The target is BlaI, a regulatory protein from Bacillota that represses β-lactamase production. The site considered here combines helical surfaces with neighbouring strands and loops, and mixes charged, polar and nonpolar side chains.

Target sequence: MAEMKMGVVESHFADIIWANEPLHSRELVKLCEKELNWNRSTTYTVLRKLCERGIFQNNGGTVSSVLSKNDFYAVQSEQFVDETFEGSLPAFIAAFTQRKGISQQEAAEIRRMIDAAAGKE

The binder is a nanobody of 120 residues, with three binding loops (CDR1, CDR2 and CDR3) on a supporting framework.

Starting sequence: QLQLQESGPGLVKPSETLSLTCTVSGGSVSDRYSFWSWIRQPPGKGLEWIGHIDHRRRTKYNPSLKNRVTISVDTSKNQFSLKLSSVTAADTAVYYCARINLILFEFDSRGQGTLVTVSS

Residues are numbered sequentially along each chain, not by an antibody scheme. All structures and binding outcomes here are computed predictions, not measurements. Each variant is built on, and compared with, the working design, meaning the best one so far.

## Variant 1: position 107

Q: Binder Phe107, in CDR3, rests on target Gly54 and shares a backbone hydrogen bond with target Arg53. Is a variant with glycine in place of Phe107 predicted to outperform the working design?

A: No, it is predicted to underperform badly, with no reliable pose. Glycine could still make the backbone bond, so the likely costs are the missing ring and a floppier loop.

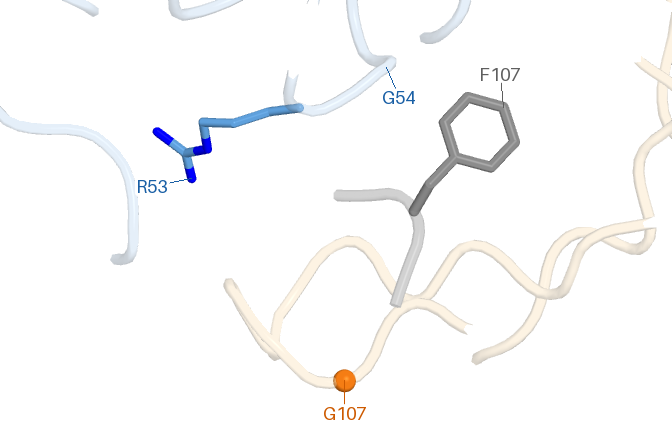
Glycine (orange) in place of Phe107 (gray), laid onto the earlier pose beside target Arg53 and Gly54 (blue). The close-ups each come from a single predicted structure, whose polar contacts are dashed; the text follows the consensus of the predictions, so the two can differ.

## Variant 2: positions 102 and 105

Q: In CDR3, Leu102 and Phe105 both touch target Leu67 and Val75, and Phe105 also reaches target Lys5 and Phe72. What would you expect from valine in place of Leu102 and tyrosine in place of Phe105?

A: Predicted binding is far weaker, and the binder cannot be confidently placed. Valine has less reach and tyrosine brings a hydroxyl to a largely nonpolar patch; either could be responsible.

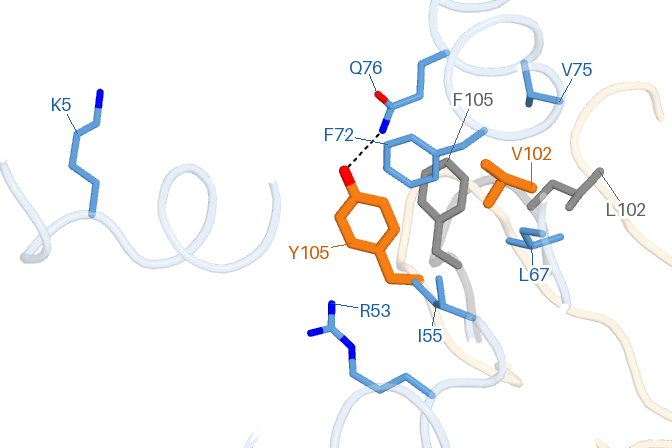
Valine in place of Leu102 and tyrosine in place of Phe105, with target Lys5, Leu67, Phe72 and Val75.

## Variant 3: position 104

Q: Binder Leu104, in CDR3, only grazes target Lys5 and Arg53. Is aspartate in place of Leu104 enhancing, neutral or detrimental to predicted affinity?

A: Detrimental, and no dependable pose emerges. An acid might seem to suit two basic neighbours, and the slight original contacts do not explain the loss. An effect on loop shape is one possibility.

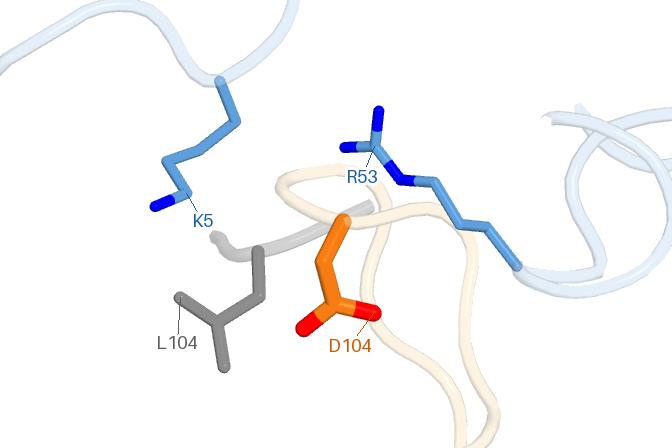
Aspartate in place of Leu104, laid onto the earlier pose beside target Lys5 and Arg53.

## Variant 4: position 32

Q: Binder Arg32, in CDR1, forms salt bridges with target Glu78 and Asp82. Does lysine in place of Arg32 leave modelled binding better or worse?

A: Neither; the predictions look about equal, and arginine stays. Lysine keeps both bridges and lies against target Glu78, suggesting that either long, positive side chain serves. Elsewhere, binder Phe105 gains a backbone hydrogen bond with target Arg53 and loses contact with target Lys5.

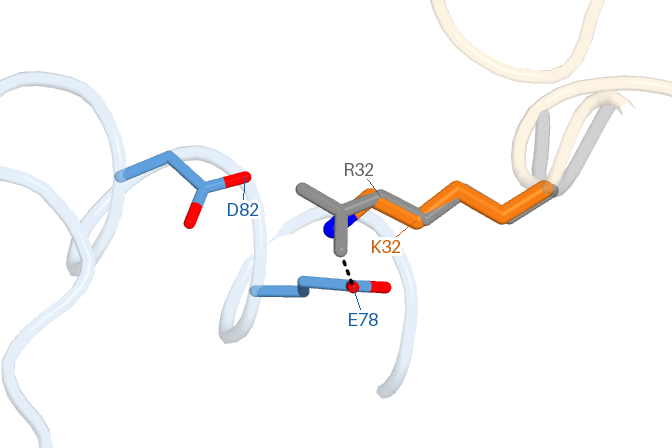
Lysine in place of Arg32, with target Glu78 and Asp82.

## Variant 5: positions 103 and 105

Q: In CDR3, Ile103 brushes target Lys5 and Gln79, while Phe105 sits against target Lys5, Leu67, Phe72 and Val75. With leucine in place of Ile103 and glycine in place of Phe105, how would the binder fare?

A: Far worse in the prediction, with no settled pose. Removing a well-packed ring seems a likelier cause than the conservative change at 103, though the two are not tested separately.

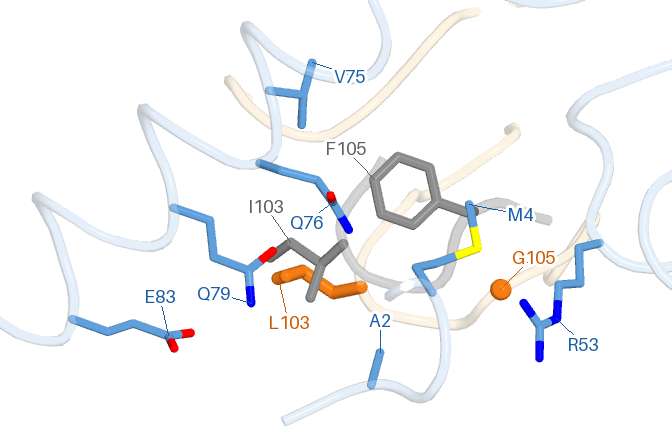
Leucine in place of Ile103 and glycine in place of Phe105, with target Arg53, Val75 and Gln79.

## Variant 6: positions 33 and 102

Q: Binder Tyr33, in CDR1, lies against target Val75 and Glu78 and hydrogen-bonds to target Glu78 and Asp82. Binder Leu102 touches target Leu67 and Val75. Which way does predicted binding move with glutamine in place of Tyr33 and threonine in place of Leu102?

A: Sharply downward, leaving the pose uncertain. Both replacements are smaller and more polar, so together they may leave target Val75 poorly covered.

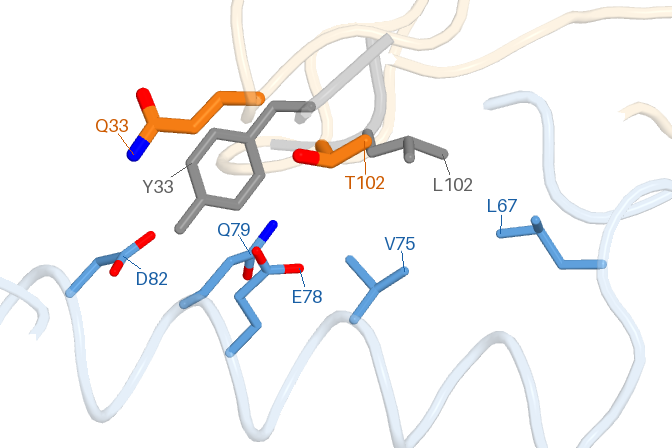
Glutamine in place of Tyr33 and threonine in place of Leu102, with target Leu67, Val75, Glu78 and Asp82.

## Variant 7: position 33

Q: Binder Tyr33 offers both packing around target Val75 and hydrogen bonds to target Glu78 and Asp82. Does a variant with leucine in place of Tyr33 outperform the working design?

A: No, they are predicted to perform alike, and the substitution is not kept. Leucine merely skims target Val75, which suggests that tyrosine's ring and hydrogen bonds are dispensable in this setting.

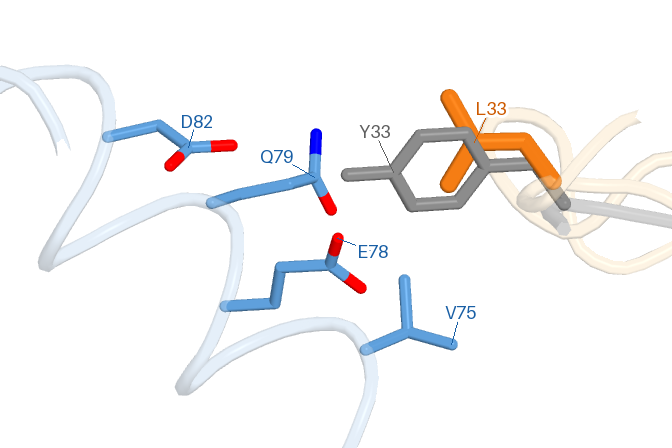
Leucine in place of Tyr33, with target Val75, Glu78, Gln79 and Asp82.

## Variant 8: positions 33 and 105

Q: Binder Tyr33 meets target Val75, Glu78 and Asp82, and binder Phe105 meets target Lys5, Leu67, Phe72 and Val75. What would you expect from phenylalanine in place of Tyr33 and leucine in place of Phe105?

A: Predicted binding strengthens, and both substitutions enter the working design. Phe33 packs against target Val75, Glu78 and Gln79. Leu105 touches target Lys5 and Phe72 and makes a backbone hydrogen bond with target Arg53, while binder Leu102 leaves target Leu67. A better nonpolar fit may explain the gain, but neither substitution can be credited alone.

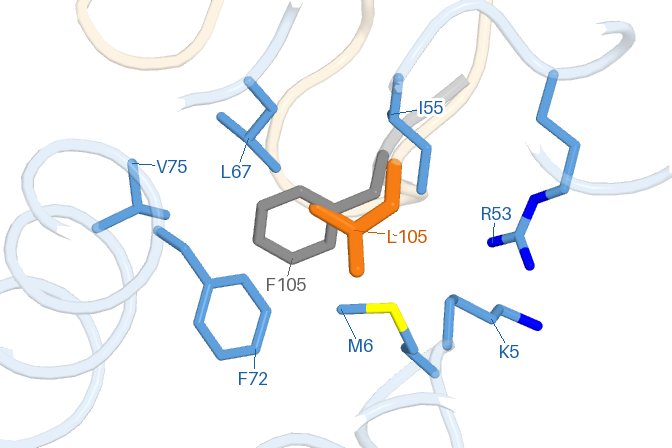
Leucine in place of Phe105, with target Lys5, Arg53, Leu67, Phe72 and Val75.

## Variant 9: position 32

Q: Binder Arg32 pairs with the acidic target residues Glu78 and Asp82. How would you classify the effect of phenylalanine in place of Arg32 on predicted affinity?

A: Strongly detrimental, with no trustworthy pose. A neutral ring cannot form salt bridges. Since lysine is tolerated, positive charge is probably what this position needs.

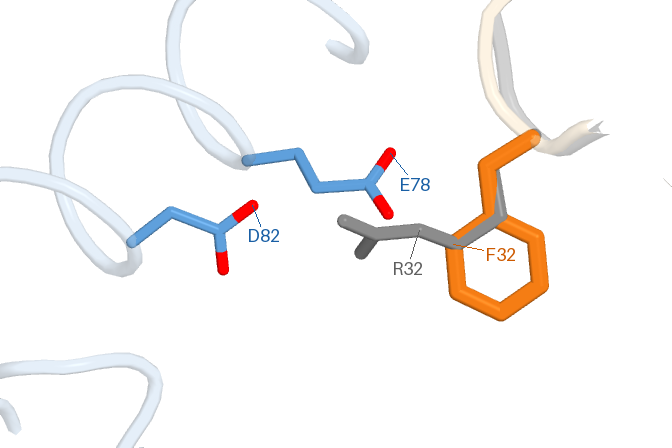
Phenylalanine in place of Arg32, laid onto the earlier pose beside target Glu78 and Asp82.

## Variant 10: position 107

Q: Binder Phe107 covers target Gly54 and bonds, backbone to backbone, with target Arg53. Does tyrosine in place of Phe107 leave modelled binding better or worse?

A: Better, and tyrosine is carried forward. It keeps both interactions and also leans on target Arg53. The ring probably preserves the fit over a residue with no side chain, while the hydroxyl may suit the polar surroundings.

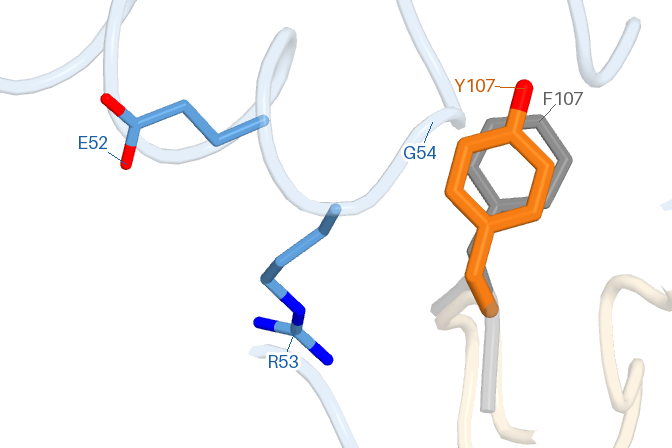
Tyrosine in place of Phe107, with target Glu52, Arg53 and Gly54.

## Variant 11: positions 33 and 106

Q: Binder Phe33 now rests on target Val75 and Glu78, and Glu106, in CDR3, on target Arg53. With lysine in place of Phe33 and tyrosine in place of Glu106, how would the binder fare?

A: It is predicted to fare far worse. Lys33 trades its packing for a salt bridge with target Asp82, and Tyr106 still touches target Arg53. Binder Asn62 loses its hydrogen bond to target Asn59, and binder Leu105 its contact with target Met6. Reduced nonpolar contact or the removal of an acid beside arginine may outweigh the new bridge.

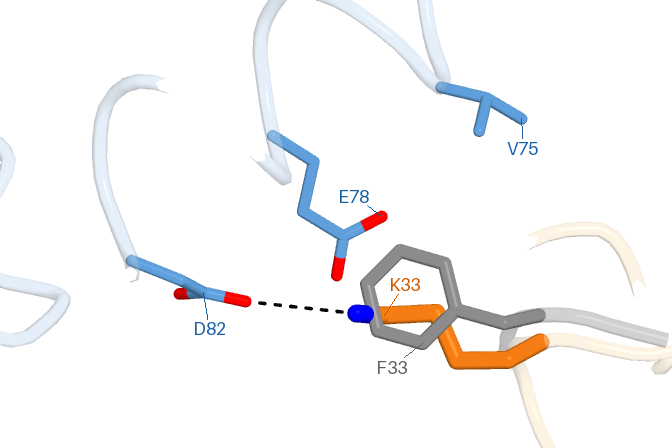
Lysine in place of Phe33, with target Val75, Glu78 and Asp82.

## Variant 12: positions 33 and 103

Q: Binder Phe33 contacts target Val75 and Glu78, and binder Ile103 now packs against target Gln79. Which way does predicted binding move with isoleucine in place of Phe33 and histidine in place of Ile103?

A: Downward. Ile33 makes no steady contact, His103 still meets target Gln79, and binder Asn62 loses its bond to target Asn59. Lost packing at 33 may contribute, but leucine was tolerated there with little contact, so histidine could also be responsible.

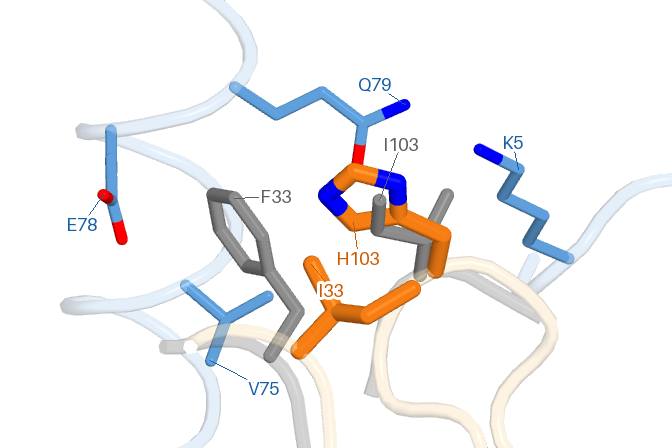
Isoleucine in place of Phe33 and histidine in place of Ile103, with target Val75, Glu78 and Gln79.

## Variant 13: positions 106 and 107

Q: Binder Glu106 and Tyr107 both touch target Arg53, and Tyr107 also covers target Gly54. Does a variant with leucine in place of Glu106 and phenylalanine in place of Tyr107 outperform the working design?

A: No, it is predicted to underperform by a wide margin. Leu106 still touches target Arg53; Phe107 stops packing there but keeps the backbone bond and the Gly54 contact. Binder Arg58 loses a salt bridge with target Asp71, and binder Asn62 its bonds to target Gln57 and Asn59. Undoing the gain at 107 probably contributes, as may losing the charge at 106.

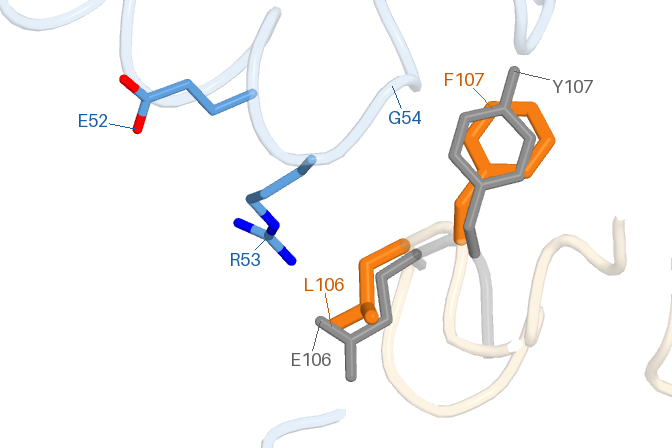
Leucine in place of Glu106 and phenylalanine in place of Tyr107, with target Glu52, Arg53 and Gly54.

## Variant 14: positions 60 and 103

Q: Binder Lys60, in CDR2, hydrogen-bonds to target Ser65, including its backbone, and binder Ile103 touches target Gln79. What would you expect from leucine in place of Lys60 and asparagine in place of Ile103?

A: Predicted binding weakens greatly, and the pose shifts. Leu60 meets target Val66, while Asn103 touches and hydrogen-bonds to target Gln79. The binder gains packing at target Glu52, Arg53 and Gly54, but its Phe35, Trp49 and His52 leave target Asp71, Gln57 and Val66, respectively. Lysine's hydrogen bonds may help hold the binder in register, though this pair cannot establish that.

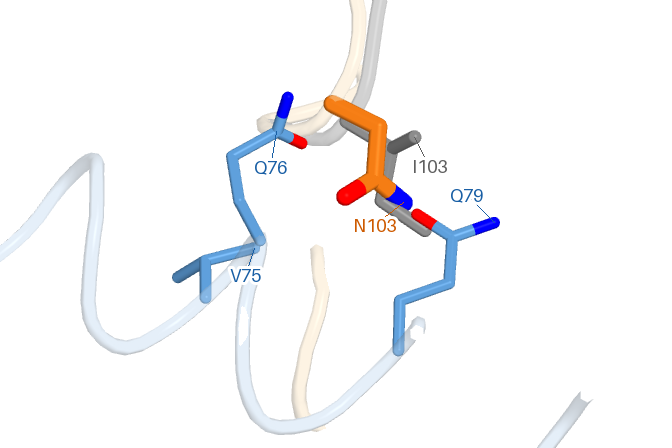
Asparagine in place of Ile103, with the old binder laid onto the new pose beside target Val75, Gln76 and Gln79.

## Variant 15: position 100

Q: Binder Ile100, in CDR3, makes only glancing contact with target Gly54 and Val66. Is leucine in place of Ile100 enhancing, neutral or detrimental to predicted affinity?

A: Enhancing, and leucine joins the working design. It settles against target Gly54, although binder Tyr107 stops packing against target Arg53. Leucine is the same size as isoleucine but branches farther from the backbone, which probably fits this surface better.

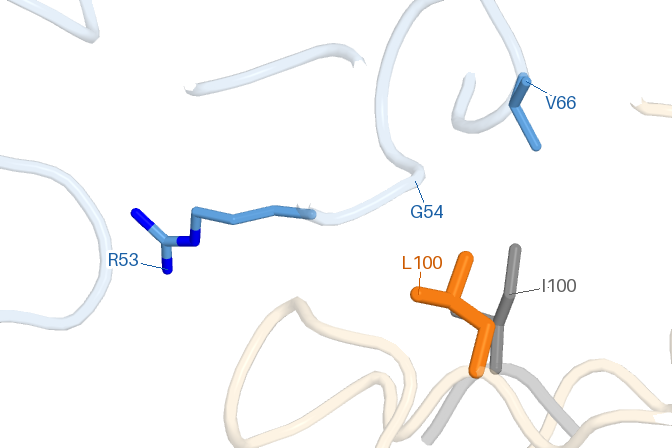
Leucine in place of Ile100, with target Arg53, Gly54 and Val66.

## Variant 16: position 58

Q: Binder Arg58, in CDR2, forms a salt bridge with target Asp71. Does tyrosine in place of Arg58 leave modelled binding better or worse?

A: Neither; the predictions are about level, and arginine stays. Tyr58 finds no stable contact, while binder Tyr107 regains its packing against target Arg53. This salt bridge appears to matter less than those at position 32.

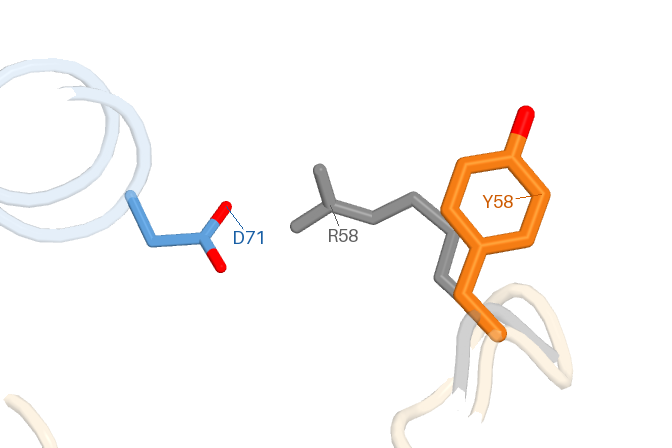
Tyrosine in place of Arg58, with target Asp71.

## Variant 17: positions 33 and 100

Q: Binder Phe33 lies against target Val75, Glu78 and Gln79, and binder Leu100 against target Gly54. With leucine in place of Phe33 and serine in place of Leu100, how would the binder fare?

A: Far worse in the prediction, without a convincing pose. Small, polar serine probably cannot replace leucine's packing. Leucine at 33 was tolerated earlier, but it replaced tyrosine in a different design, so it may share the blame.

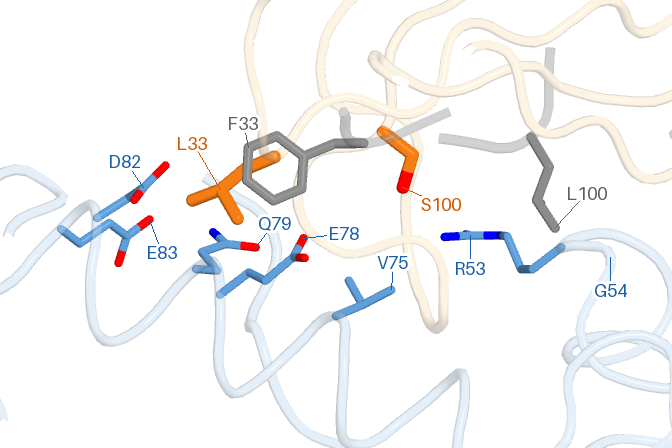
Leucine in place of Phe33 and serine in place of Leu100, with target Gly54, Val75, Glu78 and Gln79.

## The resulting design

The best design is variant 15, predicted to bind far better than the start and with a confidently modelled interface. It carries phenylalanine in place of Tyr33, leucine in place of Ile100, leucine in place of Phe105 and tyrosine in place of Phe107.

Final sequence: QLQLQESGPGLVKPSETLSLTCTVSGGSVSDRFSFWSWIRQPPGKGLEWIGHIDHRRRTKYNPSLKNRVTISVDTSKNQFSLKLSSVTAADTAVYYCARLNLILLEYDSRGQGTLVTVSS

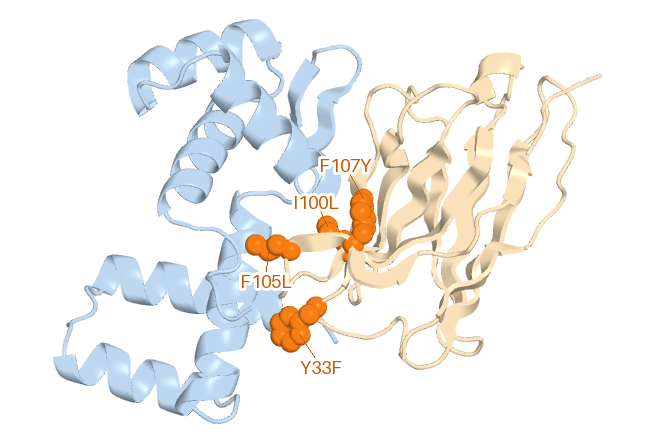
The final complex, with the target pale blue, the binder pale orange and the side chains that differ from the start as orange spheres.

## What this target wants

The predictions favor a largely nonpolar CDR3, with binder residues 104, 105 and 107 making backbone hydrogen bonds with target Arg53. Leucine at 100 and an aromatic ring at 107, preferably tyrosine, cover target Gly54. Binder Leu102 meets target Val75, and binder Leu105 fits among target Lys5, Met6, Ile55 and Phe72.

In CDR1, they favor arginine or lysine at 32, facing target Glu78 and Asp82. Phenylalanine at 33 does well when paired with leucine at 105. Binder Phe35, Trp49 and His52 supply further packing, and binder Lys60 and Asn62 supply hydrogen bonds, while the charge at 58 appears optional.

The predictions argue against glycine at 107, aspartate at 104 and phenylalanine at 32. Less certainly, because the evidence comes from paired substitutions, they discourage smaller or polar residues at 100 and 102, glycine or tyrosine at 105, glutamine, lysine or isoleucine at 33, and uncharged replacements for binder Lys60 and Glu106.